A tryptophan on one of the target's strands, next to a helix lined with greasy and acidic side chains, offers a broad landing place for a binder. The target is a virulence factor domain-containing protein, possibly just one domain of it, and the binder is a nanobody. Every structure and binding effect here comes from computation, with nothing measured.

Target: MINIKIMYWKEIPVQILVEDSCIKRSVELDQRFQQAVDSIAMFDGSMGTDAYLDGWQWIESKSNMTLEIAIDKLTKYYNEGVPDNFVSNIRDQIKNGSRNESPGSIEKWINHDKPI

Starting nanobody: QVQLVESGGGVVQPGRSLRLSCAASGSIESFFLMGWYRQAPGKQRELVASIFRGYGYKNYADSVKGRFTISRDNSKNTMYLQMNSLKPEDTAVYYCYALDPFGSDNPPDGRVGYWGQGTQVTVSS

Numbering runs sequentially along each chain, without an antibody scheme. All mutations are in the nanobody, and each step builds on the current lead, the best design so far.

## Step 1: Position 111

Q: How does R111K, in CDR3, affect binding?

A: Predicted binding is unaltered, so the current lead stays. Arg111 forms salt bridges with target Asp50 and Asp54, while lysine only grazes Asp54. Those bridges apparently contribute little.

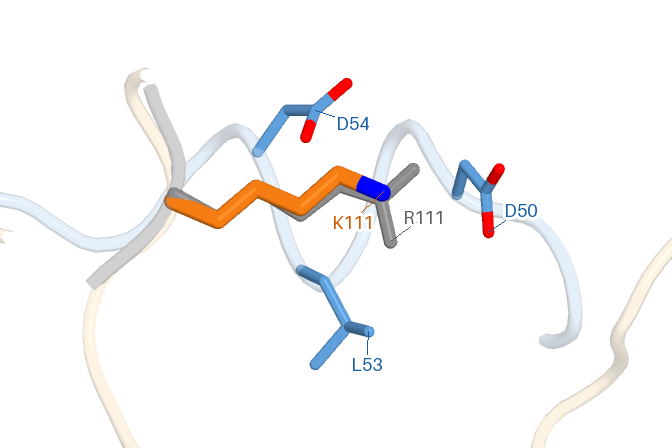
R111K near target Asp50, Leu53 and Asp54, with the old side chain gray, the new one orange and target residues blue. Dashes in these pictures mark polar contacts in a single prediction; the discussion ignores those that don't recur across predictions.

## Step 2: Positions 32 and 55

Q: Is the F32M, Y55T variant at least as good as the current lead?

A: Yes, it is predicted to match it, but a tie is not kept. In CDR1, Met32 retains phenylalanine's contacts with target Val14, Gln15 and Trp56 and adds Met7. In CDR2, Thr55 trades tyrosine's packing against target Asp30 and Gln31 for a backbone hydrogen bond to Glu28.

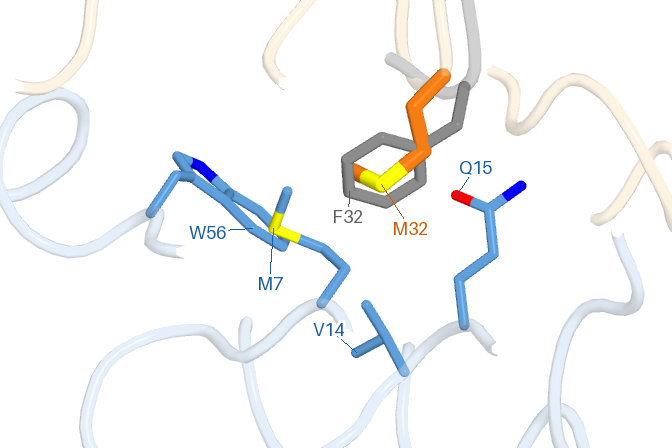
F32M beside target Met7, Val14, Gln15 and Trp56.

## Step 3: Position 33

Q: Does L33M, in CDR1, bring stronger binding?

A: No, modelled binding matches the current lead, which stands. Leu33 rests against target Tyr52 and Trp56, whereas methionine just brushes Tyr52 and Leu53. A new contact between binder Phe32 and target Gln34 may compensate.

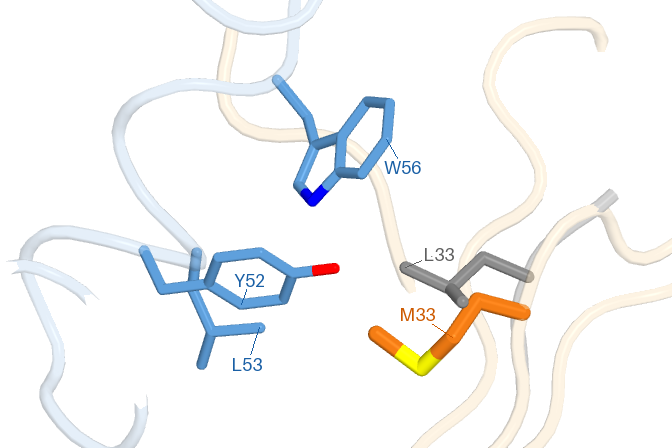
L33M with target Tyr52, Leu53 and Trp56.

## Step 4: Position 113

Q: What is the net effect of G113I, in CDR3?

A: A predicted gain, making this the current lead. Glycine has no steady target contact, and isoleucine only skims target Leu53. The framework shifts more: binder Tyr37 hydrogen-bonds to the backbone of target Thr49, and binder Leu47 moves from target Met47 to Tyr52. Binder Asn59 also hydrogen-bonds to that tyrosine. The branched side chain may help indirectly, by reseating the nanobody.

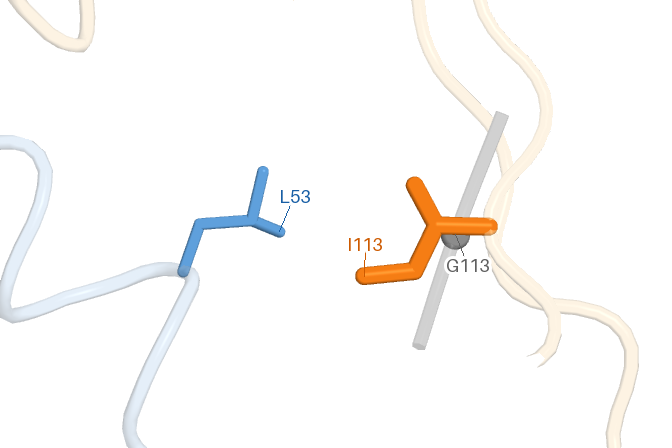
G113I near target Leu53.

## Step 5: Positions 55 and 57

Q: How do Y55I and Y57K, both in CDR2, affect binding?

A: Predicted binding suffers, and both are dropped. Tyr55 hydrogen-bonds to target Glu28 and Leu29 and lies against Asp30 and Gln31. Tyr57 covers target Gln34, Gln35 and Asp38, hydrogen-bonding to the last. The variant cannot be placed reliably, so its contacts offer no explanation.

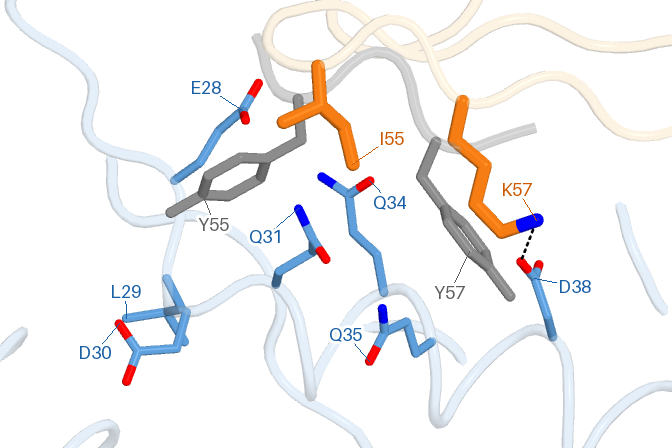
Y55I and Y57K with target Glu28, Gln31, Gln34 and Asp38.

## Step 6: Positions 57 and 99

Q: Does the Y57D, L99N variant at least equal the current lead?

A: No, it is predicted to fall short and is discarded. Its placement is again uncertain. Asp57 could repel target Asp38, which the tyrosine bonds to, and polar Asn99 in CDR3 may poorly replace a leucine touching target Met7 and Trp56. Neither idea is tested alone.

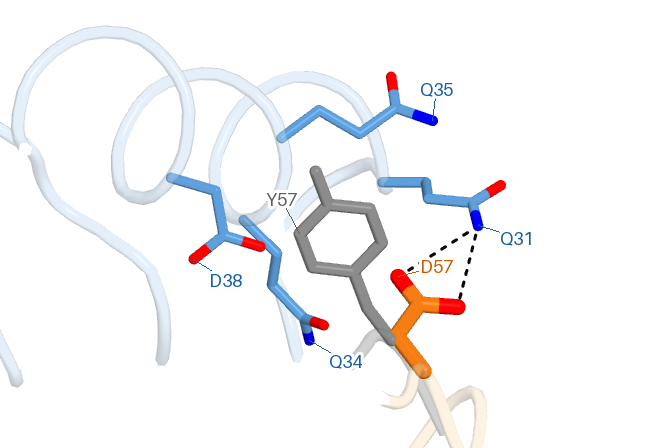
Y57D with target Gln31, Gln34, Gln35 and Asp38.

## Step 7: Positions 32 and 54

Q: Do F32L and G54S strengthen binding?

A: Yes, stronger binding is predicted, and both join the current lead. Leu32 keeps phenylalanine's contacts with target Val14, Gln15 and Trp56, exchanging Met7 for Glu28. In CDR2, Gly54 bonds to target Glu28 through its backbone, while serine offers a hydroxyl, a natural partner for a carboxylate. Either mutation could be responsible.

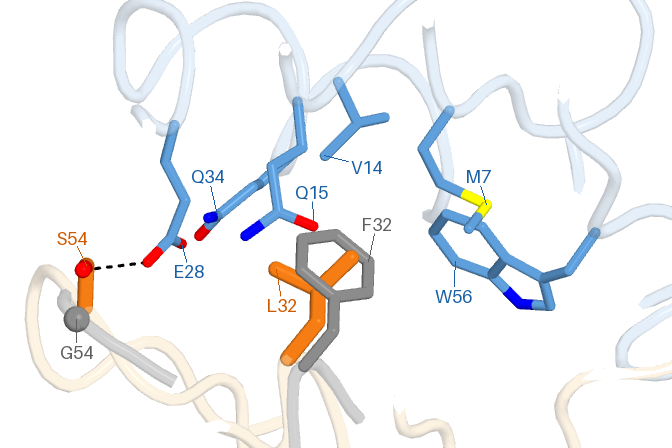
F32L and G54S with target Val14, Gln15, Glu28 and Trp56.

## Step 8: Position 103

Q: What is the net effect of G103D, in CDR3?

A: A computed loss, so glycine stays. It has no steady target contact, and aspartate gains only a faint one with target Trp58, while binder Leu32 loses target Gln15. The loop may miss glycine's flexibility in this setting, though the contacts explain little.

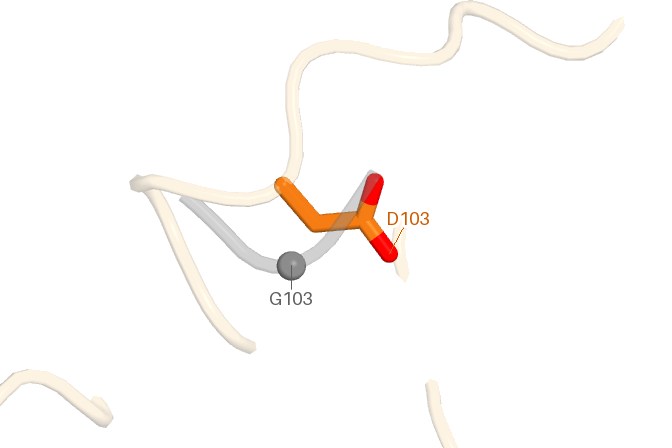
G103D, with no target residue close enough to draw.

## Step 9: Positions 52, 58 and 103

Q: How do F52W, K58T and G103D together affect binding?

A: Predicted binding improves, and all three are kept. In CDR2, Trp52 preserves phenylalanine's contacts with target Gln34 and Trp56, extends to Val37 and Asp38, and hydrogen-bonds to Asp38. Binder Asn59 bonds to that aspartate too. Positions 58 and 103 make no steady contact before or after. Tryptophan's larger ring and NH donor are the likeliest explanation, although no variant isolates them.

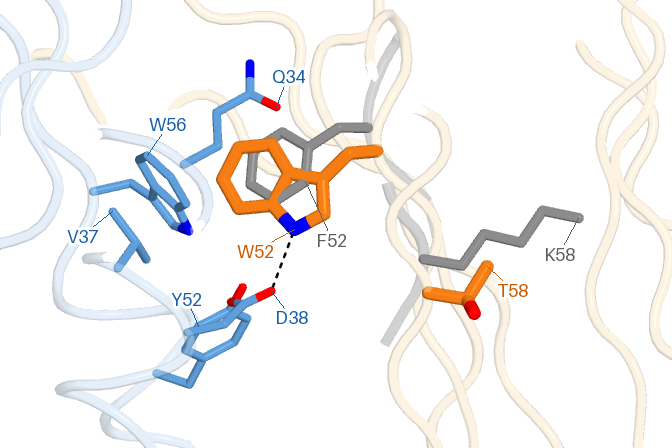
F52W and K58T with target Gln34, Val37, Asp38 and Trp56.

## Step 10: Positions 55 and 57

Q: Is the Y55R, Y57N variant as good as the current lead?

A: Yes, it is predicted to surpass it and takes over. Arg55 retains only target Gln31 from tyrosine's wider footprint. Asn57 lightly touches target Gln31 and Gln35, where tyrosine made hydrogen bonds. These thinner contacts do not explain the gain, though arginine's charge may suit nearby target Glu28 and Asp30.

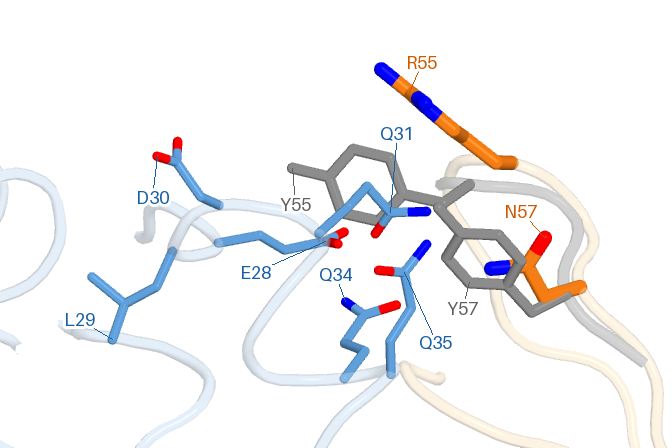
Y55R and Y57N with target Glu28, Asp30, Gln31 and Gln35.

## Step 11: Positions 99, 102, 111 and 112

Q: Do the CDR3 mutations L99N, F102W, R111Q and V112I bring stronger binding?

A: No, predicted binding weakens sharply, and none is kept. Phe102 spans target Lys5 to Met7 and Gln15 to Leu17, whereas tryptophan keeps only Leu17 and moves to Lys24 and Arg25. Ile112 leaves valine's partner, target Met7, for Trp56, Gln57 and Trp58. Position 111 touches nothing steadily either way. Asn99 still meets target Trp56, but an amide may suit that ring less than leucine does. The blame cannot be pinned on one mutation.

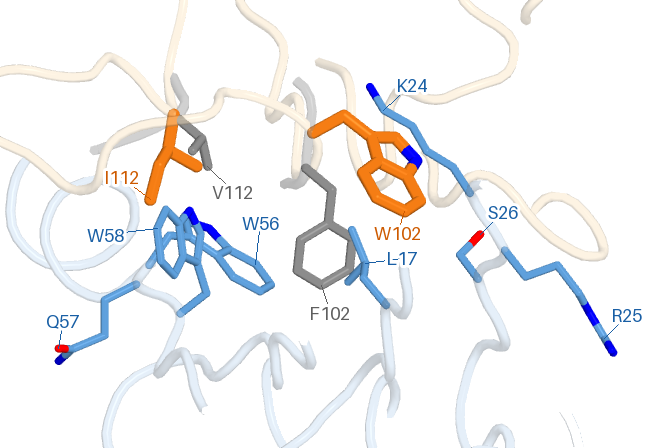
F102W and V112I with target Leu17, Lys24, Arg25, Trp56 and Trp58.

## Step 12: Positions 53 and 100 to 102

Q: What is the net effect of R53V, D100S, P101K and F102Y?

A: A modelled gain, and all four enter the current lead. In CDR2, Val53 gives up arginine's bonds to target Gln15 and Glu28. Lys101 takes over both partners, leaving proline's contact with target Met7 for a backbone hydrogen bond to Gln15 and a salt bridge to Glu28. Binder Arg55 now bridges to that glutamate too. Tyr102 narrows phenylalanine's footprint to target Leu17 plus Ser26, and Ser100 grazes target Trp58, which aspartate did not reach. The reorganised charge pairing plausibly helps.

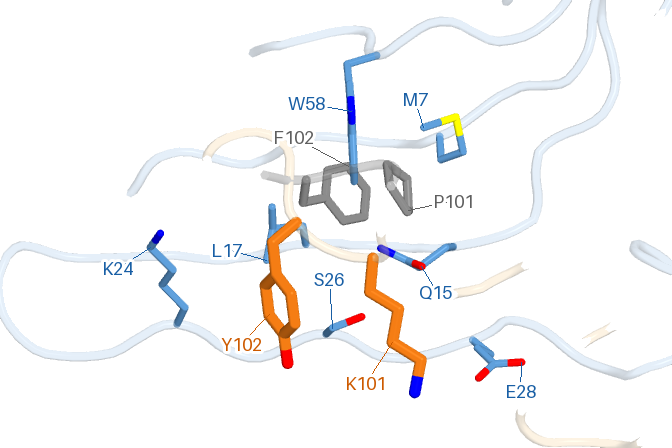
F102Y and P101K with target Gln15, Leu17, Ser26 and Glu28.

## Step 13: Position 102

Q: How does Y102M affect binding?

A: Predicted binding suffers, so tyrosine stays. Methionine actually touches more: it leaves target Ser26 but spreads over Lys5 to Met7, Gln15 to Leu17, and Trp58. Its backbone bonds to target Gln15 while binder Lys101 loses that bond, and binder Leu99 loses target Met7. A flexible chain here may pull its neighbours out of place.

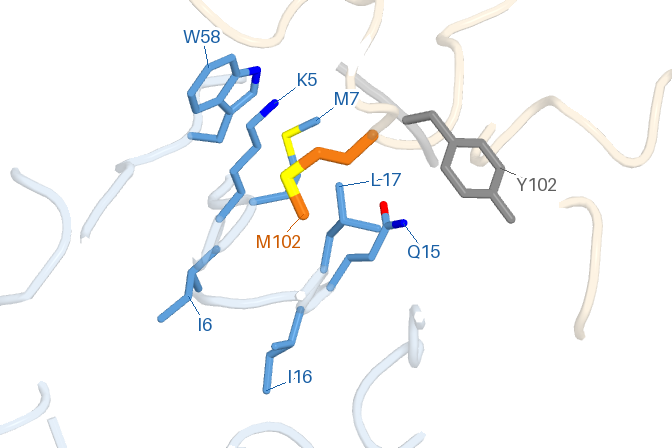
Y102M with target Lys5, Met7, Gln15, Leu17 and Trp58.

## Step 14: Positions 33, 99 and 102

Q: Does the L33Q, L99F, Y102W variant at least equal the current lead?

A: Yes, it is predicted to draw level, so nothing changes. Gln33 swaps leucine's contact with target Trp56 for a hydrogen bond to target Tyr52. Phe99 touches target Met7 and Trp56, as leucine does. Trp102 keeps tyrosine's partners, target Leu17 and Ser26, and adds Lys24 and Arg25. Tryptophan is thus tolerated here, at least in this combination.

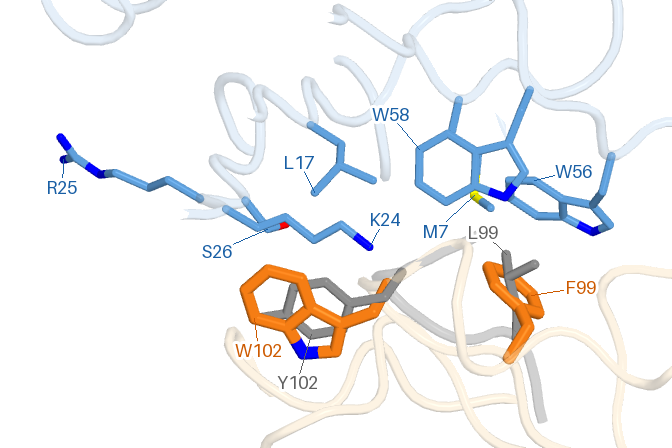
Y102W and L99F with target Met7, Leu17, Ser26 and Trp56.

## Step 15: Positions 32 and 33

Q: Do L32N and L33F strengthen binding?

A: No, computed binding is far weaker, and both are rejected. The leucines sit against target Glu28 and Trp56 respectively, and the variant has no dependable placement. Polarity at 32 or a rigid ring at 33 could be the problem.

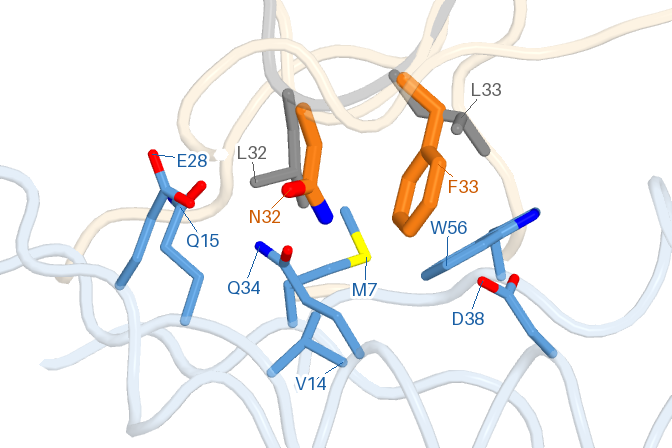
L32N and L33F laid onto the earlier design's pose, with target Gln15, Glu28 and Trp56.

## The resulting design

The best design comes from step 12 and also carries the mutations of steps 4, 7, 9 and 10. Its interface is confidently modelled, and it is predicted to bind far better than the start.

Sequence: QVQLVESGGGVVQPGRSLRLSCAASGSIESFLLMGWYRQAPGKQRELVASIWVSRGNTNYADSVKGRFTISRDNSKNTMYLQMNSLKPEDTAVYYCYALSKYDSDNPPDGRVIYWGQGTQVTVSS

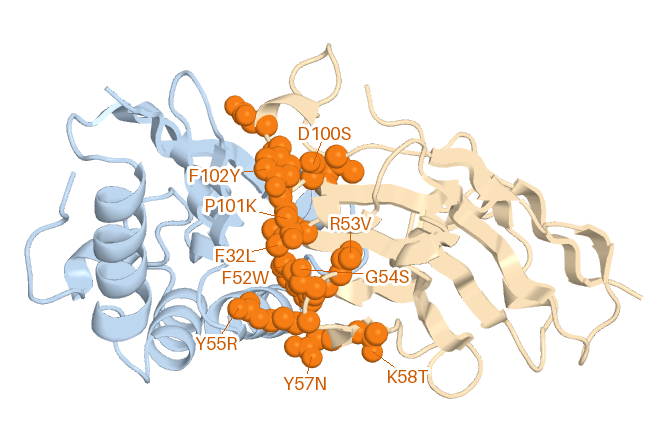
The final complex, with the target pale blue, the binder pale orange and side chains that differ from the start as orange spheres.

## What this target wants

The predictions favor a hydrophobic cover for target Trp56, supplied by binder Leu33, Trp52, Leu99, Val112 and Ile113. They favor donors and positive charge around the target's acids: binder Ser54, Arg55 and Lys101 at Glu28, Trp52 and Asn59 at Asp38, and Arg45 at Asp50. An aromatic ring at binder position 102 suits target Leu17 and Ser26, while framework Tyr37 and Trp115 cover target Leu53.

The computed results argue against methionine at binder position 102. With less certainty, because they were only tried in combination, they also disfavor asparagine at 99, lysine or aspartate at 57, and Asn32 paired with Phe33. Aspartate at 103 depends on context: it loses alone, yet ends up salt-bridged to target Lys5, albeit near the like charges of Glu19 and Glu60. Throughout, the predictions appear to reward well-matched contacts more than numerous ones.